# Mutating a nanobody against a molybdate transport regulator

The target is the molybdate transport system regulatory protein from Bacteroidota, possibly just one domain of it.

Target sequence: MNTLKGTINSLTISGNLTLIGIKVGHINMSAIVIDTPKTAPYLTVENSISVIFKETEVILAKGNTDLISMRNKIKGVIEKIISEELLSKIIIKSSVGNITSIITTNAVKQLELKIGDEVTAMIKTNEIMLSE

Starting nanobody, numbered straight along the chain rather than by an antibody scheme: QVQLQESGGGLVQAGGSLRLSCAASEHTDSILNMGWFRQAPGKEREFVAAILRNNGVTYYADSVKGRFTISRDNAKRTQYLQMSSLKPEDTAVYYCAAGGRATIGPSPEFYDYWGQGTQVTVSS

Structure prediction before any mutation:
Amino acid sequence: MNTLKGTINSLTISGNLTLIGIKVGHINMSAIVIDTPKTAPYLTVENSISVIFKETEVILAKGNTDLISMRNKIKGVIEKIISEELLSKIIIKSSVGNITSIITTNAVKQLELKIGDEVTAMIKTNEIMLSE
Amino acid sequence: QVQLQESGGGLVQAGGSLRLSCAASEHTDSILNMGWFRQAPGKEREFVAAILRNNGVTYYADSVKGRFTISRDNAKRTQYLQMSSLKPEDTAVYYCAAGGRATIGPSPEFYDYWGQGTQVTVSS
Repeated sequence: MNTLKGTINSLTISGNLTLIGIKVGHINMSAIVIDTPKTAPYLTVENSISVIFKETEVILAKGNTDLISMRNKIKGVIEKIISEELLSKIIIKSSVGNITSIITTNAVKQLELKIGDEVTAMIKTNEIMLSE
Repeated sequence: QVQLQESGGGLVQAGGSLRLSCAASEHTDSILNMGWFRQAPGKEREFVAAILRNNGVTYYADSVKGRFTISRDNAKRTQYLQMSSLKPEDTAVYYCAAGGRATIGPSPEFYDYWGQGTQVTVSS
């Protein structure tokens, strides 16, 4: 599990869904939950929050990501690669902390990922979990 | 195009009350968030309060929490800022804001339409 600390900066509410804007250091992240401020009082602007997401839900890109529908994008540098036969663990150093991605070893080879590469870690808004 | 007009500003003694009004020039069915900002001389514009149209969710800046109340009258297409226990540091030009998204938060970017501003002066 990846965990980042942030502050709720905005809430956009539609029916039972809330799109939550979160300030994490200098970057903006988003999460979508099936809750509202009335049903989940922790959904409050300026509230401190933990941003939690699975390592298997972190998508890596080399190069431009402007034409990808992913909303959460964290730029960083590959610090470590731990490869097994089928899966590889990629540790990325970023301005907001270390982020771990688990992708297939074939993807590592196809993208030619190496220590020191600049990458963008991406996470869908619906794969973000929030904890007080 | 939605145009916003503030009214109700003026001079008031510390401890006093004022109610600011903000009227929309057109049908406001597309307006989903409403808010107030203020700007004192020599300072940046700061967030005061916001309300969502459909569910009534409110958010207040810490400096006004407990003293100011934002509300709306859907029939009159008008929103209000009730200001109580006014202090000299509340002296500013107050701006009405509104937008087409049900977003609540302190950033000016969450609002699409802005009024011209109304002066509030609180004397000691």

All structures and effects on binding described here are computer predictions, not laboratory measurements.

## Trial 1

The nanobody's Y59, in CDR2, packs against target V45 and E46 and hydrogen-bonds to E46, while its F110, in CDR3, rests on target S10. What does Y59R + F110Y do?

The pair is predicted to destabilize the complex, and no reliable pose emerges. Arginine might have paired with glutamate, but losing the ring may cost more. Either mutation could be responsible.

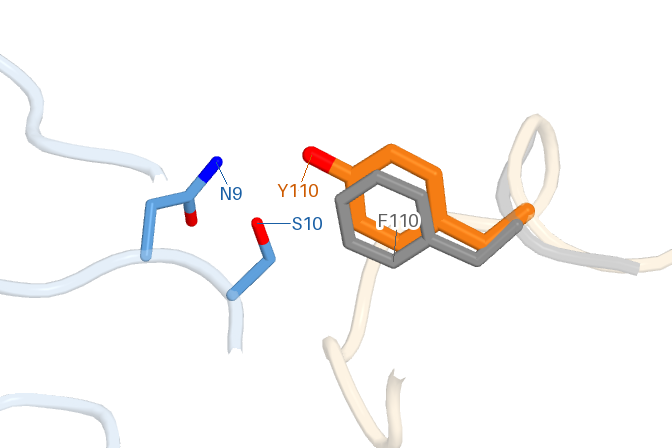
F110Y beside target N9 and S10, with the old side chain gray, the new one orange and target residues blue. Throughout, dashed lines are the polar contacts of just the one model drawn; only those that persist from model to model count as bonds in the text.

## Trial 2

In CDR2, L52 packs against target I13, and in CDR3, P106 grazes target N9 and V45. Is there room for L52I + P106Y?

Destabilization is predicted, with the nanobody's placement uncertain. Tyrosine is bulkier than proline and frees the backbone, which may unsettle the loop, though isoleucine's different branching could also matter.

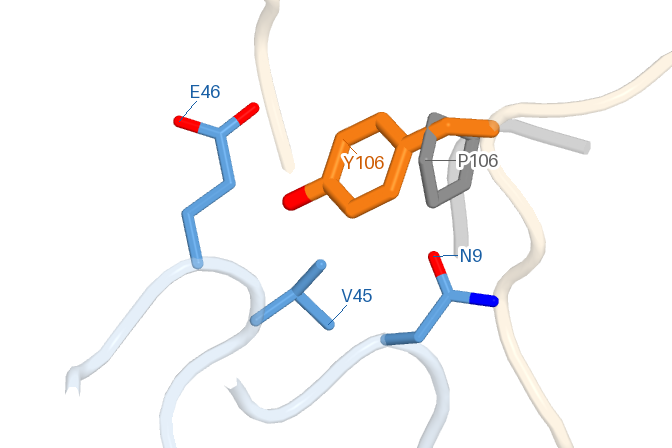
P106Y with target N9, V45 and E46.

## Trial 3

R101, in CDR3, has no steady contact with the target. Does R101Q matter?

It is predicted to destabilize the complex, leaving no dependable pose. The contacts do not explain why.

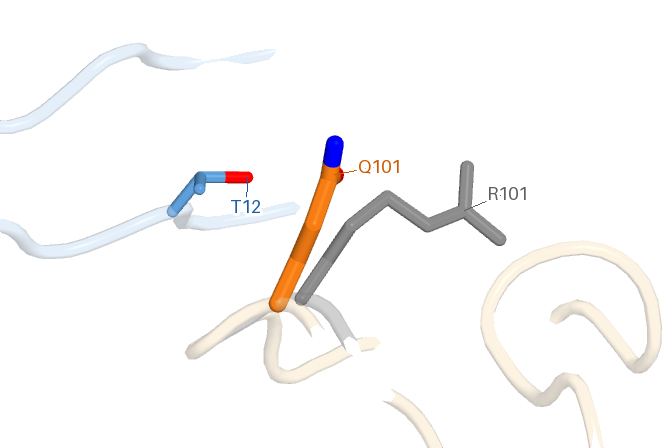
R101Q near target T12.

## Trial 4

The nanobody's I104 packs on target L11, and their backbones share a hydrogen bond. P106 lies lightly against target N9 and V45. How does I104E + P106A fare?

The model predicts a less stable complex and cannot settle on an arrangement. A charge against leucine is plausibly costly, but the lost proline may contribute too.

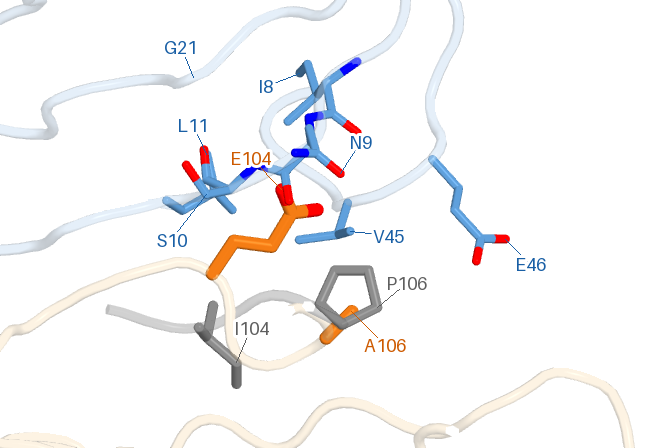
I104E + P106A amid target residues including S10, L11 and V45.

## Trial 5

The nanobody's T103 packs against target T12 and hydrogen-bonds to it, while Y59 covers target V45 and E46. What follows from Y59R + T103V?

This combination is predicted to destabilize the complex, and the pose is unresolved. Valine keeps threonine's shape without its hydroxyl. Y59R also appeared in trial 1, which makes it a suspect without isolating it.

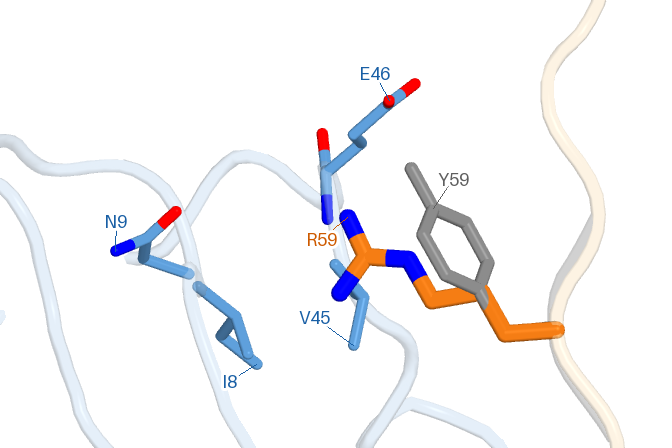
Y59R with target I8, N9, V45 and E46.

## Trial 6

N55, in CDR2, makes a backbone hydrogen bond with target K38. What happens with N55E?

It is predicted to stabilize the complex greatly, and the variant becomes the parent sequence. E55 packs against target I13, and the bond to K38 is gone. No salt bridge to that lysine appears, so the gain may come from the longer side chain's carbons covering I13.

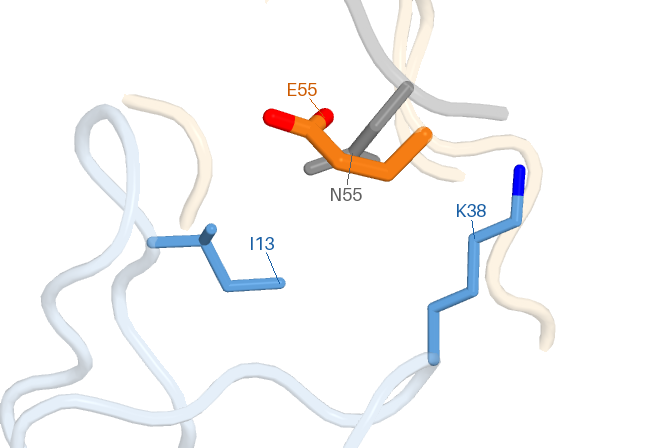
N55E with target I13 and K38.

## Trial 7

The nanobody's A102 bonds backbone to backbone with target I13, next to T103 on target T12. Can this stretch take A102K + T103P?

The prediction is a sharp destabilization, with no credible pose. Residues 102 to 104 seem to pair with a target strand, and proline, with its constrained backbone and missing amide hydrogen, could disrupt that. Lysine may add crowding.

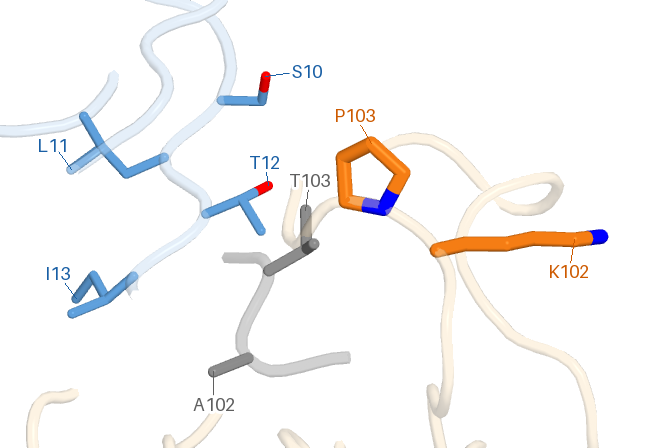
A102K + T103P along target S10, L11, T12 and I13.

## Trial 8

Neither M34 in CDR1 nor N54 in CDR2 steadily touches the target. Can M34L + N54D make a difference?

Together they are predicted to stabilize the complex, and both join the parent sequence. Neither new residue gains a steady contact, so any effect is presumably indirect, perhaps through loop support. Their shares cannot be separated.

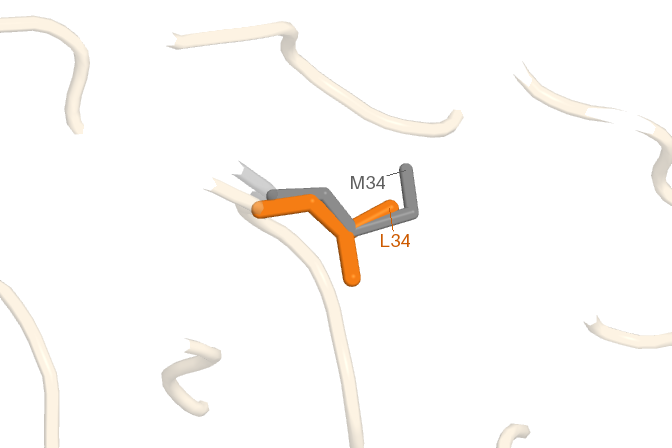
M34L, with no target residue close enough to draw.

## Trial 9

The nanobody's Y59 hydrogen-bonds to target E46, T103 to target T12, and P106 brushes target N9 and V45. What comes of Y59F + T103A + P106N?

A large destabilization is predicted, without a trustworthy pose. Two hydroxyls and a rigid proline disappear at once, so this trial cannot tell which loss matters.

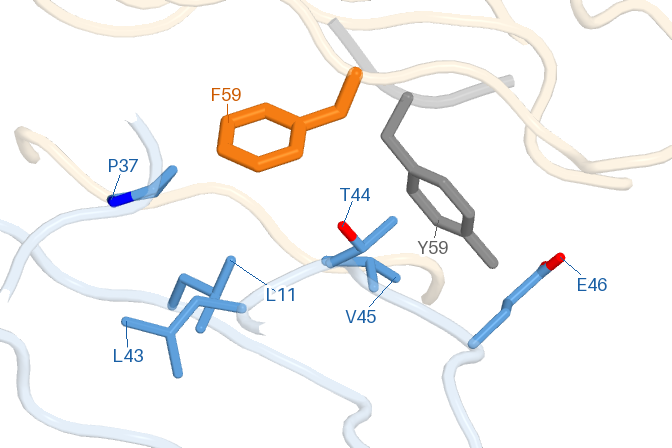
Y59F among target residues including P37, V45 and E46.

## Trial 10

The nanobody's L52 packs on target I13 and Y59 on target V45 and E46, while R101 now skims target T12 and L19. What about L52T + Y59N + R101Y?

These mutations are predicted to destabilize the complex severely, and its geometry is uncertain. Smaller, polar residues at 52 and 59 probably sacrifice nonpolar packing, though the new tyrosine may also interfere.

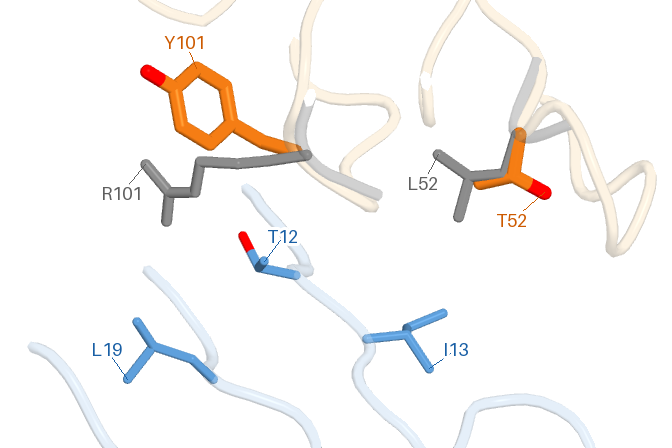
L52T and R101Y with target T12, I13 and L19.

## Trial 11

In CDR3, A102 bonds to the backbone of target I13, G105 just reaches target N9 and S10, and P106 grazes target N9 and V45. Will the loop accept A102V + G105L + P106D?

The complex is predicted to be strongly destabilized, with no clear placement. Added bulk and the loss of both glycine and proline may change the loop's shape.

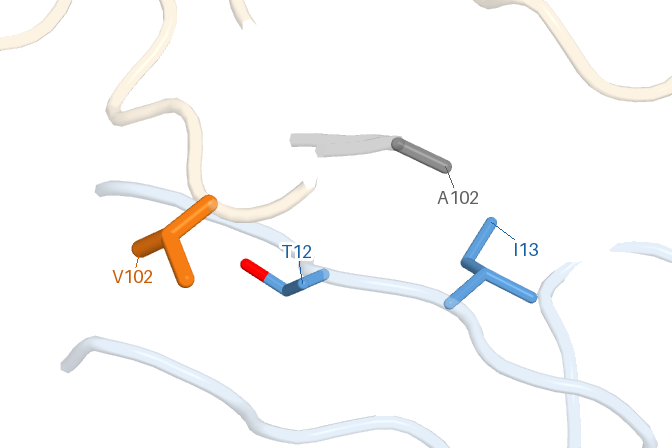
A102V beside target T12 and I13.

## Trial 12

The nanobody's R101 lightly touches target T12 and L19, and F110 packs on target S10. Where does R101Q + F110H leave us?

Predicted stability is essentially unchanged, so the parent sequence stays. Q101 still grazes T12, and H110 packs on S10, suggesting that another flat ring can serve there. R101Q was unfavorable in trial 3, so its effect seems to depend on the surrounding sequence.

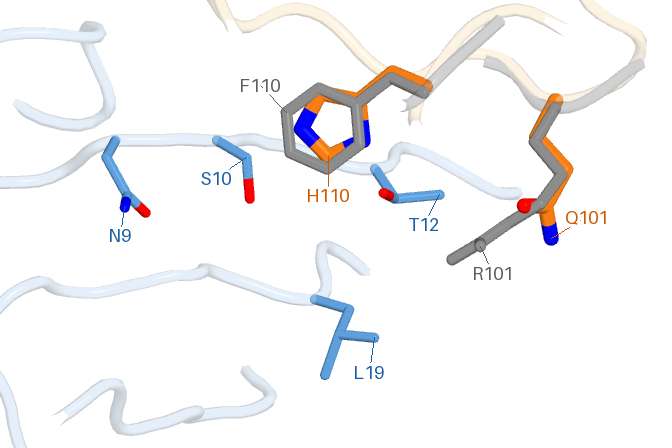
R101Q + F110H with target N9, S10, T12 and L19.

## Trial 13

The nanobody's L52 lies against target I13. What does L52E do by itself?

It is predicted to destabilize the complex heavily, and no convincing pose remains. A carboxylate likely suits this nonpolar spot poorly, especially with the nanobody's acidic D54 and E55 nearby.

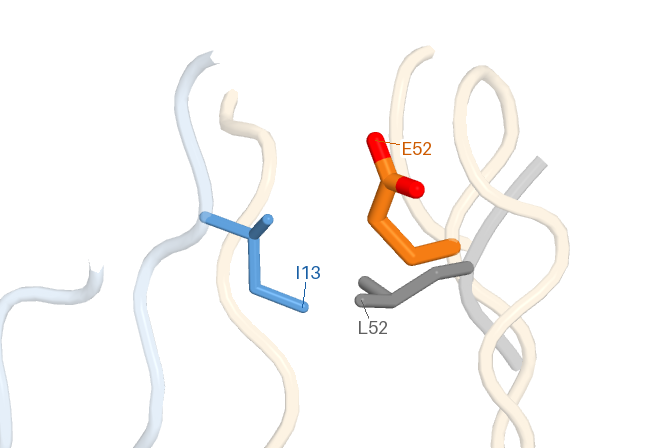
L52E beside target I13.

## Trial 14

The nanobody's Y59 packs on target V45 and E46 and hydrogen-bonds to the latter. How does Y59D compare?

Here the model predicts strong destabilization. D59 still touches V45, but the packing and hydrogen bond with E46 give way to two neighboring negative charges. Repulsion and the lost ring probably both contribute.

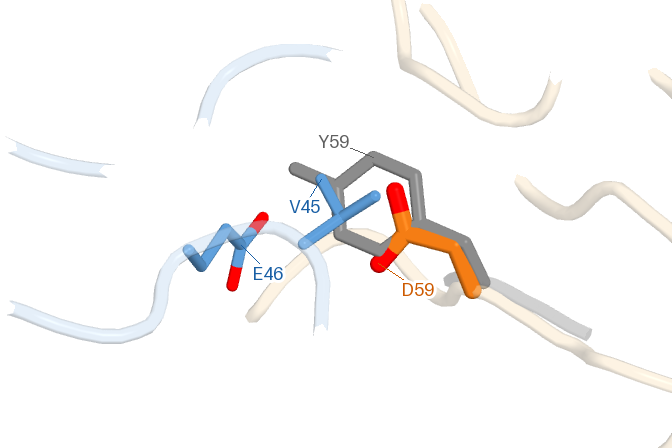
Y59D with target V45 and E46.

## Trial 15

The nanobody's P106 makes only glancing contact with target N9 and V45. What is the effect of P106T alone?

A major destabilization is predicted, and the pose becomes unreliable. With so little contact to lose, proline probably matters for shaping CDR3. That fits every earlier trial that replaced it.

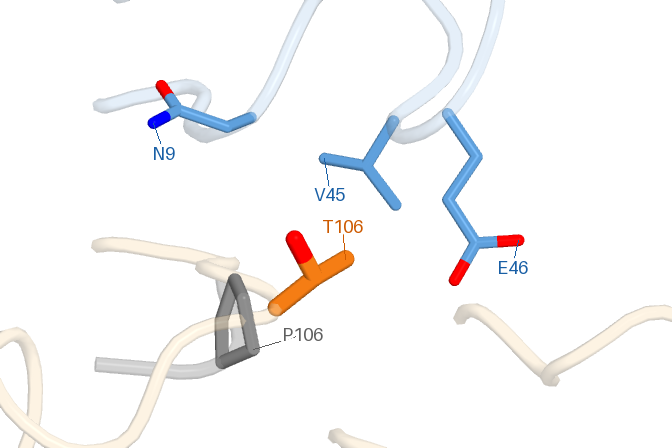
P106T with target N9, V45 and E46.

## Trial 16

The nanobody's Y59 offers a ring to target V45 and E46, and a hydrogen bond to E46. What happens when Y59F removes only the hydroxyl?

Predicted stability stays about level, and the parent sequence keeps its tyrosine. F59 packs on both residues without the hydrogen bond, so the ring appears to be what counts. This points to T103A, P106N or both as the trouble in trial 9.

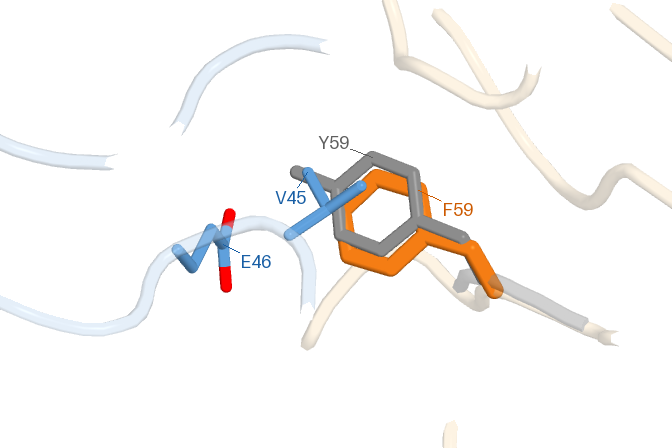
Y59F with target V45 and E46.

## Trial 17

V57, in CDR2, packs on target P37. The nanobody's R101 skims target T12 and L19, and F110 rests on target S10. What does V57I + R101Q + F110H bring?

The trio is predicted to stabilize the complex and enters the parent sequence. I57 packs on P37, Q101 grazes T12 and H110 sits on S10, while L52 loses its packing on target I13. Since the other two mutations were neutral together in trial 12, V57I appears to make the difference, perhaps by fitting P37 more fully.

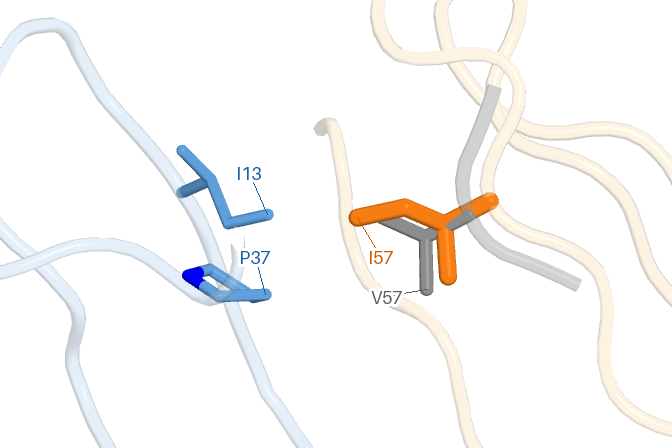
V57I with target I13 and P37.

## Trial 18

The nanobody's I57 packs on target P37, Y59 on target V45 and E46, and T103 on target T12. How does the complex respond to I57N + Y59L + T103D?

It is predicted to be greatly destabilized, with no well-defined pose. Nonpolar packing, an aromatic ring and a hydroxyl are all altered, and any of these could account for it.

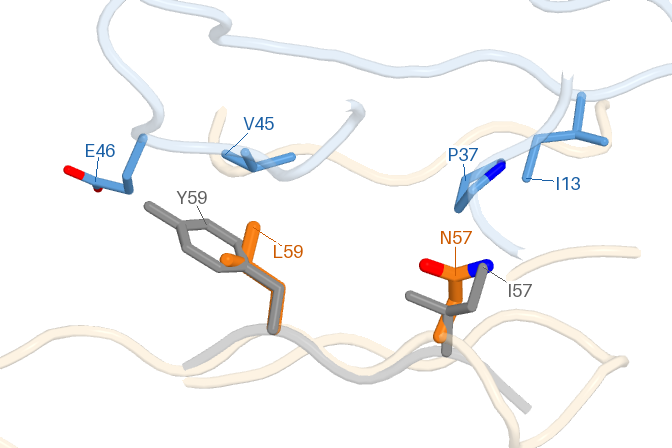
I57N and Y59L with target I13, P37, V45 and E46.

## What this target asks of a binder

The best design comes from trial 17 and carries M34L + N54D + N55E + V57I + R101Q + F110H. It is predicted to form a much more stable complex than the starting nanobody, with a confidently modelled interface.

Final sequence: QVQLQESGGGLVQAGGSLRLSCAASEHTDSILNLGWFRQAPGKEREFVAAILRDEGITYYADSVKGRFTISRDNAKRTQYLQMSSLKPEDTAVYYCAAGGQATIGPSPEHYDYWGQGTQVTVSS

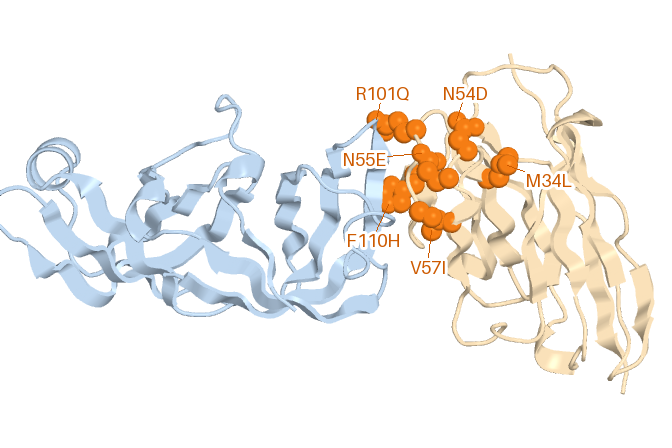
The final complex, with the target pale blue, the nanobody pale orange and side chains that differ from the start as orange spheres.

The predictions favor a CDR3 that runs along the target's L11 to I13 strand. The nanobody's A102 and I104 supply backbone hydrogen bonds, T103 bonds to target T12, and I104 packs on target L11. Small, hydroxyl-bearing and nonpolar side chains, respectively, appear to suit these positions, though none was changed alone. Proline is favored at 106, and a ring such as phenylalanine or histidine at 110 covers target S10.

In CDR2, they favor isoleucine at 57 against target P37 and an aromatic ring at 59 over target V45 and E46, with the hydroxyl optional. Glutamate at 55 gives the largest predicted gain, although its contact with target I13 is not among those of the final interface. L34 and D54 are favored as a pair.

The changes to avoid, on these predictions, are an acidic residue at nanobody position 52 or 59, loss of P106, and combinations that put charge or proline into the stretch from 102 to 104.